AlpA is a regulatory protein of the prophage CP4-57, from Gammaproteobacteria. The site considered here is made of helices and adjoining loops, with arginines and glutamates set among aliphatic side chains. The binder is an antibody Fv.

Target sequence: MKIQTTTFIPVQRKPKDRLVRERECRAITGLARQRRWELEKQGKFPKRVYLGKRSVAWRLSDLEKWIEEVSENGLI

Starting heavy and light chains: VH: QITLKESGPTLVKPTQTLTLTCTFSGFSPSDSIVRDSWIRQPPGKALEWLALINPHGGALNNPSLKSRLTVTKDTSKNQVVLTMTNMDPVDTATYYCARLDIDTQDEYWGQGTLVTVSS VL: DIQMTQSPSSLSTSVGDRVTITCRASQGIGKNLAWYQQKPGKAPKLLIYEASSLASGVASRFSGSGSGTDFTFTISSLQPEDVATYFCQQSYFARRTFGQGTKLEIK

The predicted pose of the binder on its target:
Amino acid sequence: MKIQTTTFIPVQRKPKDRLVRERECRAITGLARQRRWELEKQGKFPKRVYLGKRSVAWRLSDLEKWIEEVSENGLI
Amino acid sequence: QITLKESGPTLVKPTQTLTLTCTFSGFSPSDSIVRDSWIRQPPGKALEWLALINPHGGALNNPSLKSRLTVTKDTSKNQVVLTMTNMDPVDTATYYCARLDIDTQDEYWGQGTLVTVSS
Amino acid sequence: DIQMTQSPSSLSTSVGDRVTITCRASQGIGKNLAWYQQKPGKAPKLLIYEASSLASGVASRFSGSGSGTDFTFTISSLQPEDVATYFCQQSYFARRTFGQGTKLEIK
Repeated sequence: MKIQTTTFIPVQRKPKDRLVRERECRAITGLARQRRWELEKQGKFPKRVYLGKRSVAWRLSDLEKWIEEVSENGLI
Repeated sequence: QITLKESGPTLVKPTQTLTLTCTFSGFSPSDSIVRDSWIRQPPGKALEWLALINPHGGALNNPSLKSRLTVTKDTSKNQVVLTMTNMDPVDTATYYCARLDIDTQDEYWGQGTLVTVSS
Repeated sequence: DIQMTQSPSSLSTSVGDRVTITCRASQGIGKNLAWYQQKPGKAPKLLIYEASSLASGVASRFSGSGSGTDFTFTISSLQPEDVATYFCQQSYFARRTFGQGTKLEIK
């Protein structure tokens, strides 16, 4: 059986893409920072977007795609 | 007053599908980043995580149960729904929903609902 | 899967005593550990997040420490209302796992 997800409302318009920071990334993915880095090194998590010298973010669309892949492949 | 309320059947027969609804009340609208969860606790046993529901509605299910679980979120109704197929007596437990406000780190739990699986 | 092992399984002590409960993770989890209190017939309540941060509205007699694999939860002066079962929980992975619990009673 597929793990199926539904956005909070069946919306006809596309959500706008945006950058998300650390706290929201953890909320979306459920993963601790170090776990995300482990997966990124393995090519199994979206690459960080650098906003400055020590400032990082992720594209919301990349995180949403990753969630779908994890749900289908069982990665946690 | 912020509350979470689990609702659904309290008695289910083996092989049936369980559907539980968590209804959220008293939360401020739209700009809060929250993460929702389903957790169960068999009588006298440890808590077992079932699913995380991210702020945008996607879910990450416990791999040991993933083929049996479906989780959906309806923000227009302030509800999160758990569906669990092929219930078995070992699934007898109190089922809780919970919400974490990411900004405040406050965590809210429902009172729980006991679901008994018995013929 | 990360195993969370609590010690002791149960504890009986007096009002005013210092209580210490430990939790060991089967692999490193950084500070991604929470402590919960569950009173009989009630839902769990979050006390400590990120190993040592006190949740909102939680009494200052509760504290947590540790990182990596070894974590400690402390009640500095036990009160009658602290009779409960206490659980640790890891959040390093999306799949949360909980310790088996420590039942705290007053002698």

Each chain is numbered sequentially, not by an antibody convention. Every structure and every shift in binding described here comes from computation, not experiment. Each mutant is made from, and compared with, the best design so far, called the template.

The first mutant, with leucine in place of heavy Asn54 and asparagine in place of heavy His56, is disfavored by the calculation. In the template, both CDR-H2 residues lie against target Ile28, and the histidine also meets target Leu60 and hydrogen-bonds to target Arg18. The mutant cannot be placed reliably, so loss of these contacts is only a plausible cause.

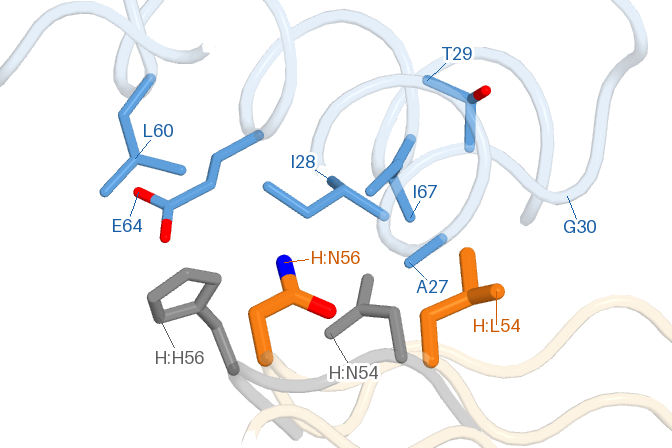
Leucine and asparagine in place of heavy Asn54 and His56, near target Ile28 and Leu60, with old side chains gray, new ones orange and target residues blue. The close-ups each come from a single predicted structure, whose polar contacts are dashed; the text follows the consensus of the predictions, so the two can differ.

Valine in place of heavy Pro55, with leucine in place of heavy Ala59, is predicted to be damaging. The proline rests on target Ala27 and Ile28, while the alanine backbone bonds to target Ser71. No dependable complex emerges, but removing the rigid proline may loosen CDR-H2.

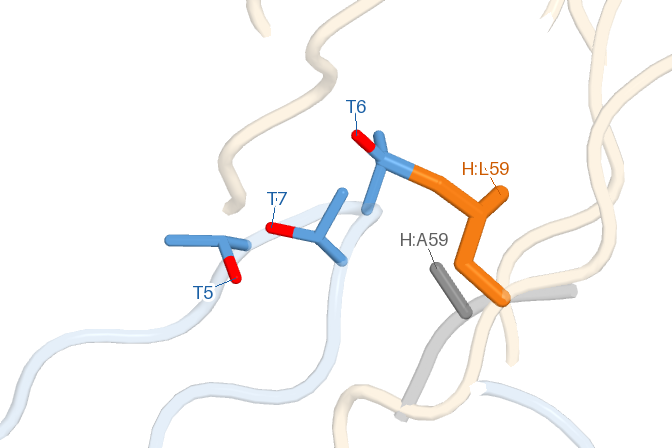
Leucine in place of heavy Ala59, with target Thr5, Thr6 and Thr7.

Threonine in place of light Phe93 is favored and enters the template. The phenylalanine, in CDR-L3, leans on target Arg35, whereas threonine only grazes that residue and target Gly30 and Leu31. Lighter contact does not itself explain a gain; perhaps the ring is awkward to accommodate.

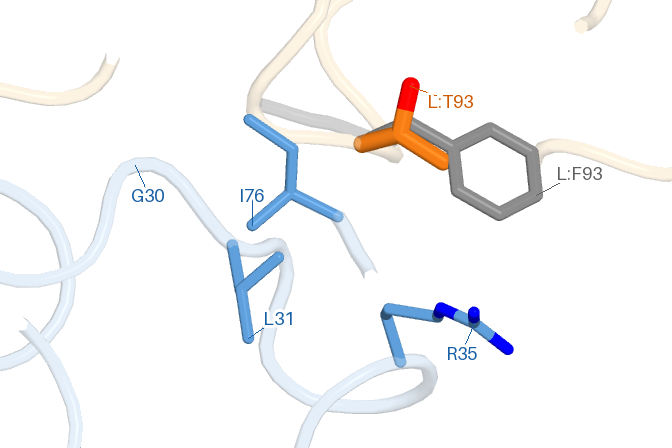
Threonine in place of light Phe93, beside target Gly30, Leu31 and Arg35.

Glycine in place of heavy Asp31 and histidine in place of heavy Arg35 are together predicted to be advantageous, and both CDR-H1 mutations are kept. Neither aspartate nor glycine holds a steady contact here. The arginine bonds to the backbone of target Arg26 and lies against target Ala27, both of which histidine merely brushes. Removing a positive charge near a target arginine may help, although neither mutation is tested alone.

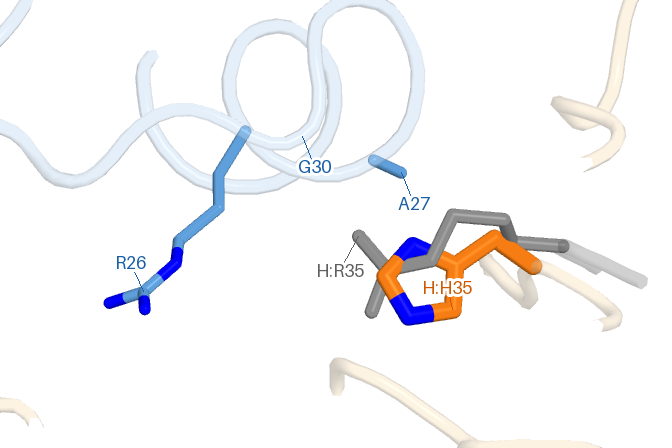
Histidine in place of heavy Arg35, near target Arg26 and Ala27.

With asparagine in place of light Gly30 and alanine in place of light Thr93, the next mutant is favored and becomes the template. The asparagine, in CDR-L1, lies along target Gln34 and hydrogen-bonds to it, where glycine has no lasting contact. Alanine, like threonine, only skims the target. Nearby, light Tyr92 gains a bond to target Arg35, though light-chain bonds to target Arg26 disappear. The new polar contacts may outweigh the losses.

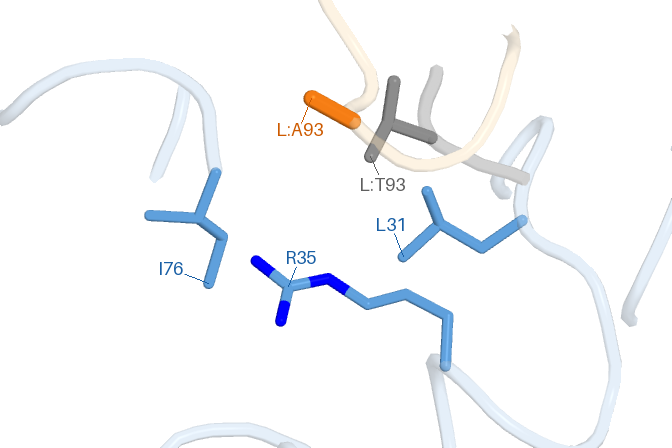
Alanine in place of light Thr93, with target Leu31, Arg35 and Ile76.

Serine in place of heavy Asn54, combined with valine in place of light Tyr92, is strongly disfavored. In the template, the asparagine bonds to the backbone of target Ile28 and the tyrosine to target Arg35 and Glu38. The mutant's placement is uncertain, but serine has a shorter reach and valine has no polar side-chain group.

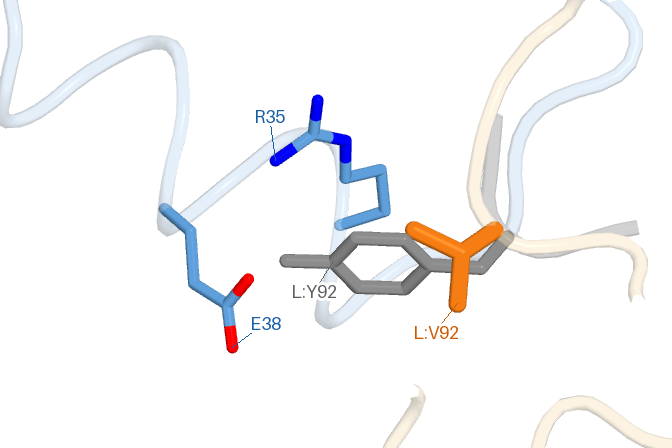
Valine in place of light Tyr92, laid onto the template's pose beside target Arg35 and Glu38.

Tyrosine in place of heavy Pro55 and methionine in place of light Tyr92 are predicted to be very damaging as a pair. No trustworthy arrangement is found. The likely costs are the proline's fit against target Ala27 and Ile28 and the light-chain tyrosine's hydrogen bonds, which methionine is poorly equipped to replace.

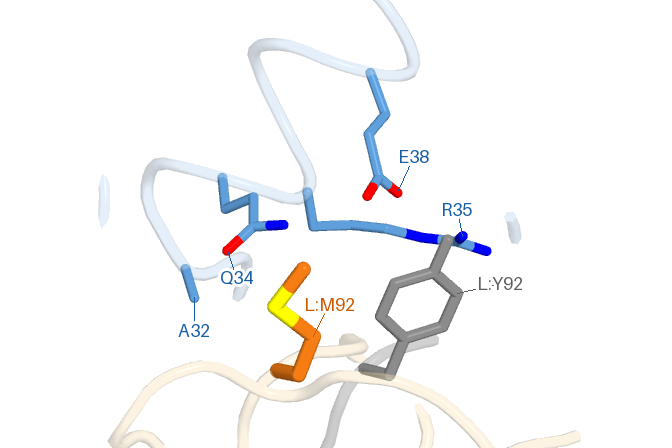
Methionine in place of light Tyr92, near target Gln34, Arg35 and Glu38.

A mutant carrying methionine in place of heavy Asn54 and leucine in place of light Asn30 is heavily disfavored. Both mutations exchange an amide for a nonpolar group, presumably forfeiting the bonds to the target's Ile28 backbone and Gln34. The modelled complex is too uncertain to confirm this.

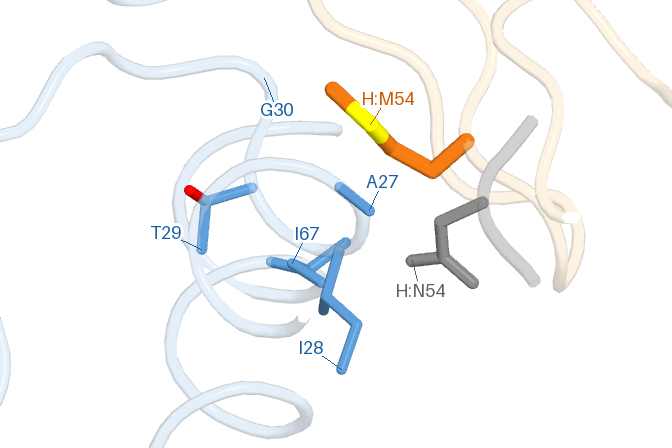
Methionine in place of heavy Asn54, with target Ile28, Thr29 and Ile67.

Tyrosine in place of heavy Pro55, now with aspartate in place of light Asn30, is predicted to be severely damaging. The tyrosine bonds to target Glu24 and still meets target Ile28, but gives up the proline's contact with target Ala27. Aspartate stays against target Gln34 without bonding to it, possibly because it lacks the amide's hydrogen donor. Heavy His56 also loses a bond to target Glu24, so the tyrosine's new bond may be no net gain.

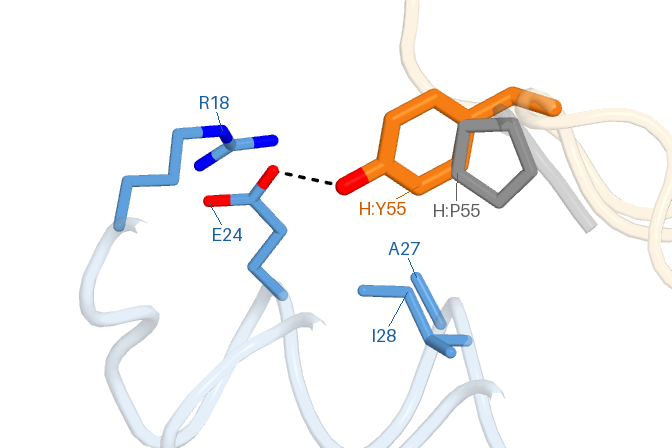
Tyrosine in place of heavy Pro55, among target Glu24, Ala27 and Ile28.

Glutamate in place of heavy Ala59, with aspartate in place of heavy Ile102, is strongly disfavored by the calculation. Glutamate preserves the backbone bond to target Ser71. In CDR-H3, however, isoleucine spans target Arg23, Arg26 and Ala27, and aspartate reaches only the alanine. An acid might seem suited to arginines, but their long stems also offer a surface for nonpolar packing.

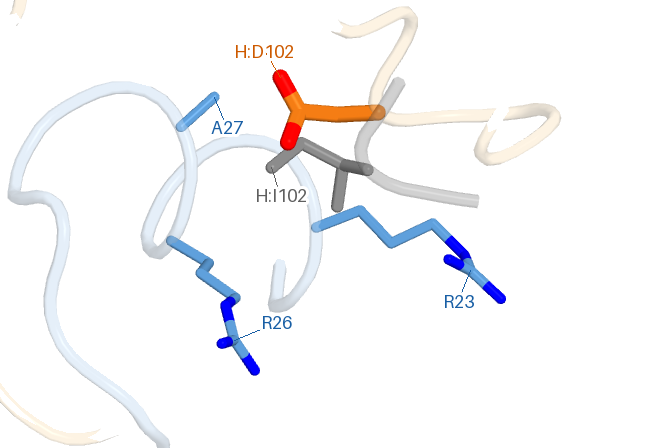
Aspartate in place of heavy Ile102, facing target Arg23, Arg26 and Ala27.

For tyrosine in place of heavy Leu60 together with asparagine in place of light Tyr92, the prediction is severe damage. The leucine nestles against target Ile67 and Leu75, where a ring may be too bulky, and asparagine may be too short to bridge target Arg35 and Glu38. Without a reliable structure, both explanations are tentative.

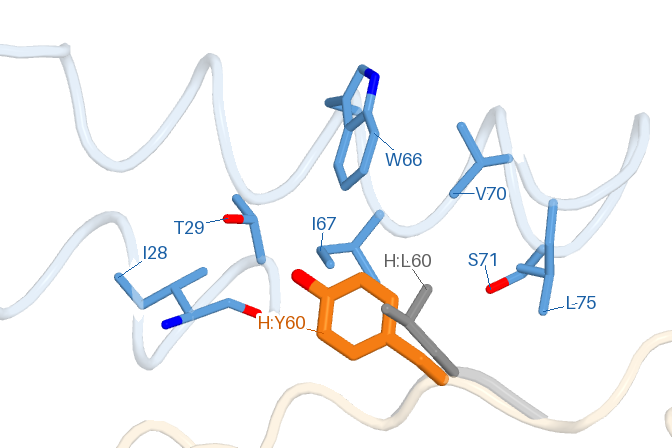
Tyrosine in place of heavy Leu60, laid onto the template's pose near target Ile67, Val70 and Leu75.

Threonine in place of heavy Ile102 is sharply disfavored. Like aspartate, it keeps contact with target Ala27 but not target Arg23 or Arg26, and light Tyr92 loses its bond to target Arg35. Since threonine is neutral and shares isoleucine's branching, this single mutation suggests that nonpolar reach is what matters.

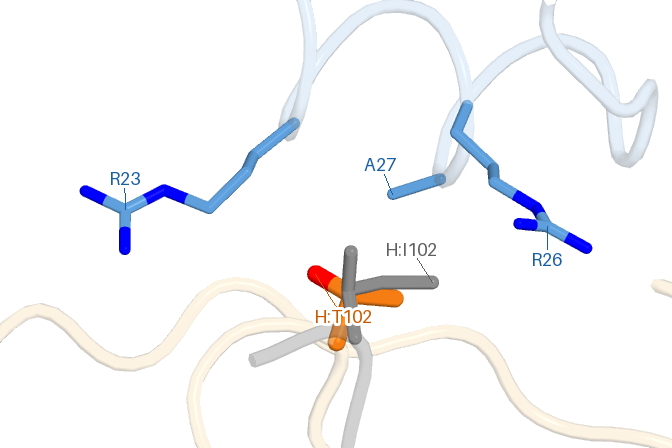
Threonine in place of heavy Ile102, facing target Arg23, Arg26 and Ala27.

Aspartate in place of light Asn32 is predicted to be advantageous and joins the template. Either CDR-L1 residue makes only glancing contact with target Ala32, and the bond gained lies elsewhere, between heavy Lys66 and the backbone of target Glu72. Local contacts do not explain the result, though a negative charge may complement this arginine-rich surface.

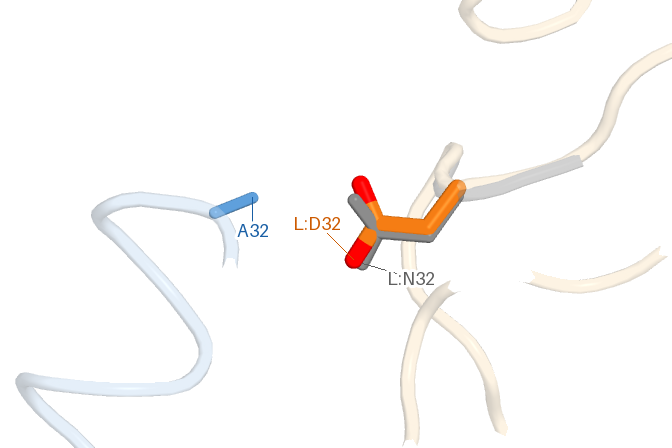
Aspartate in place of light Asn32, next to target Ala32.

Isoleucine in place of heavy Leu60, paired with serine in place of light Asn30, is strongly disfavored. Isoleucine retains target Ile67 and adds target Thr29, Trp66 and Ile76, but serine loses the asparagine's bonds to target Gln34 and Glu38. Heavy Pro55 and Ile102 also lose some packing. The added contacts, including a salt bridge from light Asp32 to target Arg26, apparently cannot compensate.

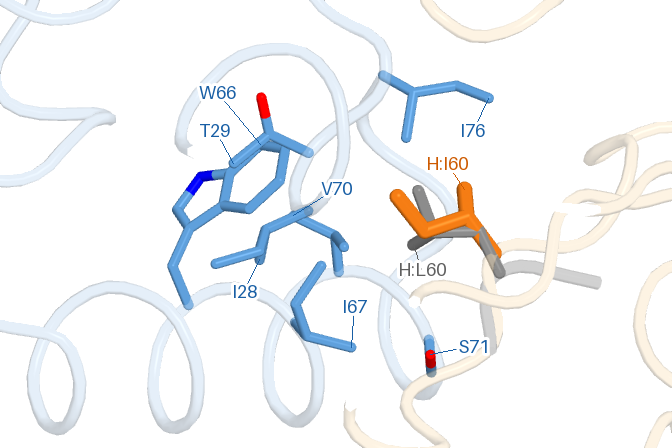
Isoleucine in place of heavy Leu60, among target Thr29, Trp66, Ile67 and Ile76.

Tyrosine in place of light Arg96 is predicted to be highly damaging. This CDR-L3 arginine lies over target Gly30 and bonds to its backbone. The mutant has no well-defined placement, but a stiff ring probably cannot imitate a long, flexible hydrogen donor.

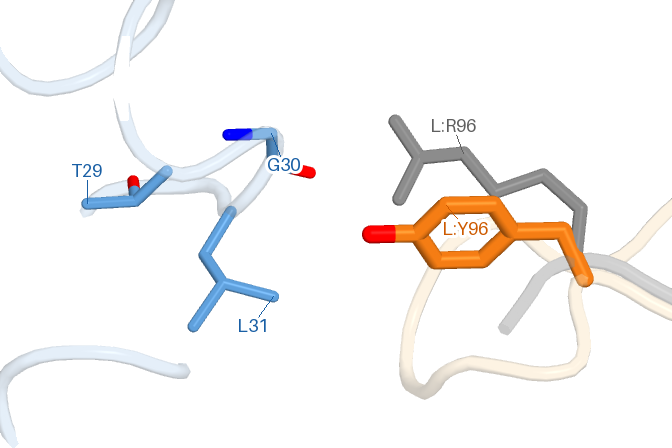
Tyrosine in place of light Arg96, laid onto the template's pose by target Thr29, Gly30 and Leu31.

With glutamine in place of light Tyr92, the mutant is heavily disfavored. The new residue finds backbone bonds at target Ala32 and Arg35, yet loses the ring's packing against target Arg35 and Glu38 and the bond to that glutamate. Hydrogen bonding alone seems no substitute for a broad aromatic face with a polar tip.

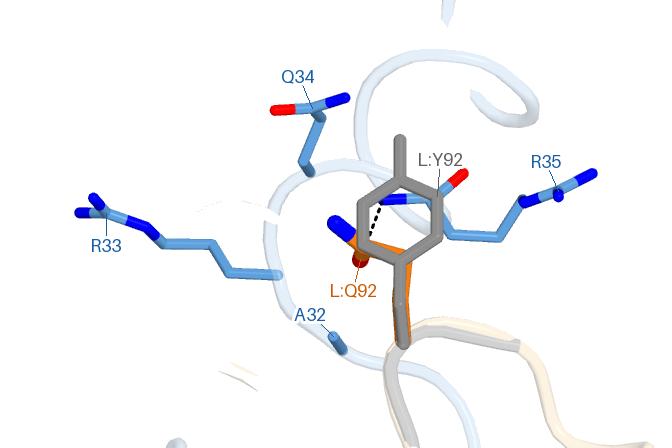
Glutamine in place of light Tyr92, with the template laid onto the new pose near target Ala32 and Arg35.

Valine in place of heavy Leu60 is disfavored by the calculation. Both side chains touch target Ile67, so the contacts offer no clear reason; the shorter valine may fill the space less well.

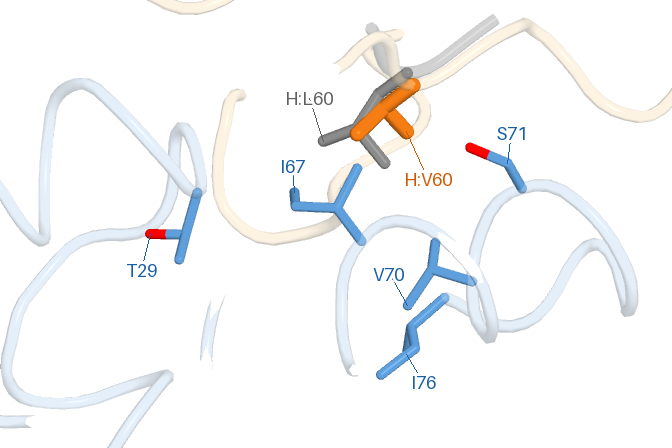
Valine in place of heavy Leu60, near target Thr29, Ile67 and Val70.

The best design overall carries heavy Gly31 and His35 with light Asn30, Asp32 and Ala93. It is strongly favored over the starting antibody, and its interface is modelled with confidence.

Its sequences: VH: QITLKESGPTLVKPTQTLTLTCTFSGFSPSGSIVHDSWIRQPPGKALEWLALINPHGGALNNPSLKSRLTVTKDTSKNQVVLTMTNMDPVDTATYYCARLDIDTQDEYWGQGTLVTVSS VL: DIQMTQSPSSLSTSVGDRVTITCRASQGINKDLAWYQQKPGKAPKLLIYEASSLASGVASRFSGSGSGTDFTFTISSLQPEDVATYFCQQSYAARRTFGQGTKLEIK

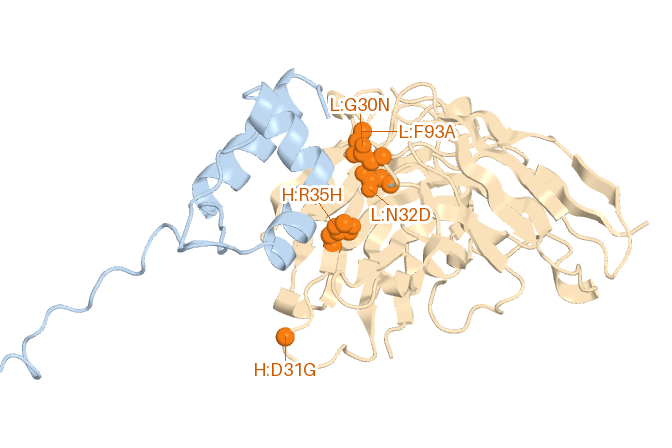
The whole final complex, with the target pale blue, the binder pale orange and side chains that differ from the start as orange spheres.

Against AlpA, the predictions most clearly favor nonpolar isoleucine at heavy 102, across target Arg23, Arg26 and Ala27; tyrosine at light 92, for packing and hydrogen bonding with target Arg35 and Glu38; and arginine at light 96, to reach the backbone of target Gly30. Leucine is preferred at heavy 60, against target Ile67. Paired mutations give less direct support for an amide at light 30, facing target Gln34, and for keeping heavy Asn54, Pro55 and His56 around target Ile28.

At the margins, the calculation favors a small residue at light 93, an acid at light 32, and the combination of heavy Gly31 and His35. It argues against shortening the main packing side chains, making the hydrogen-bonding amides nonpolar, or giving up an established contact merely to gain new ones.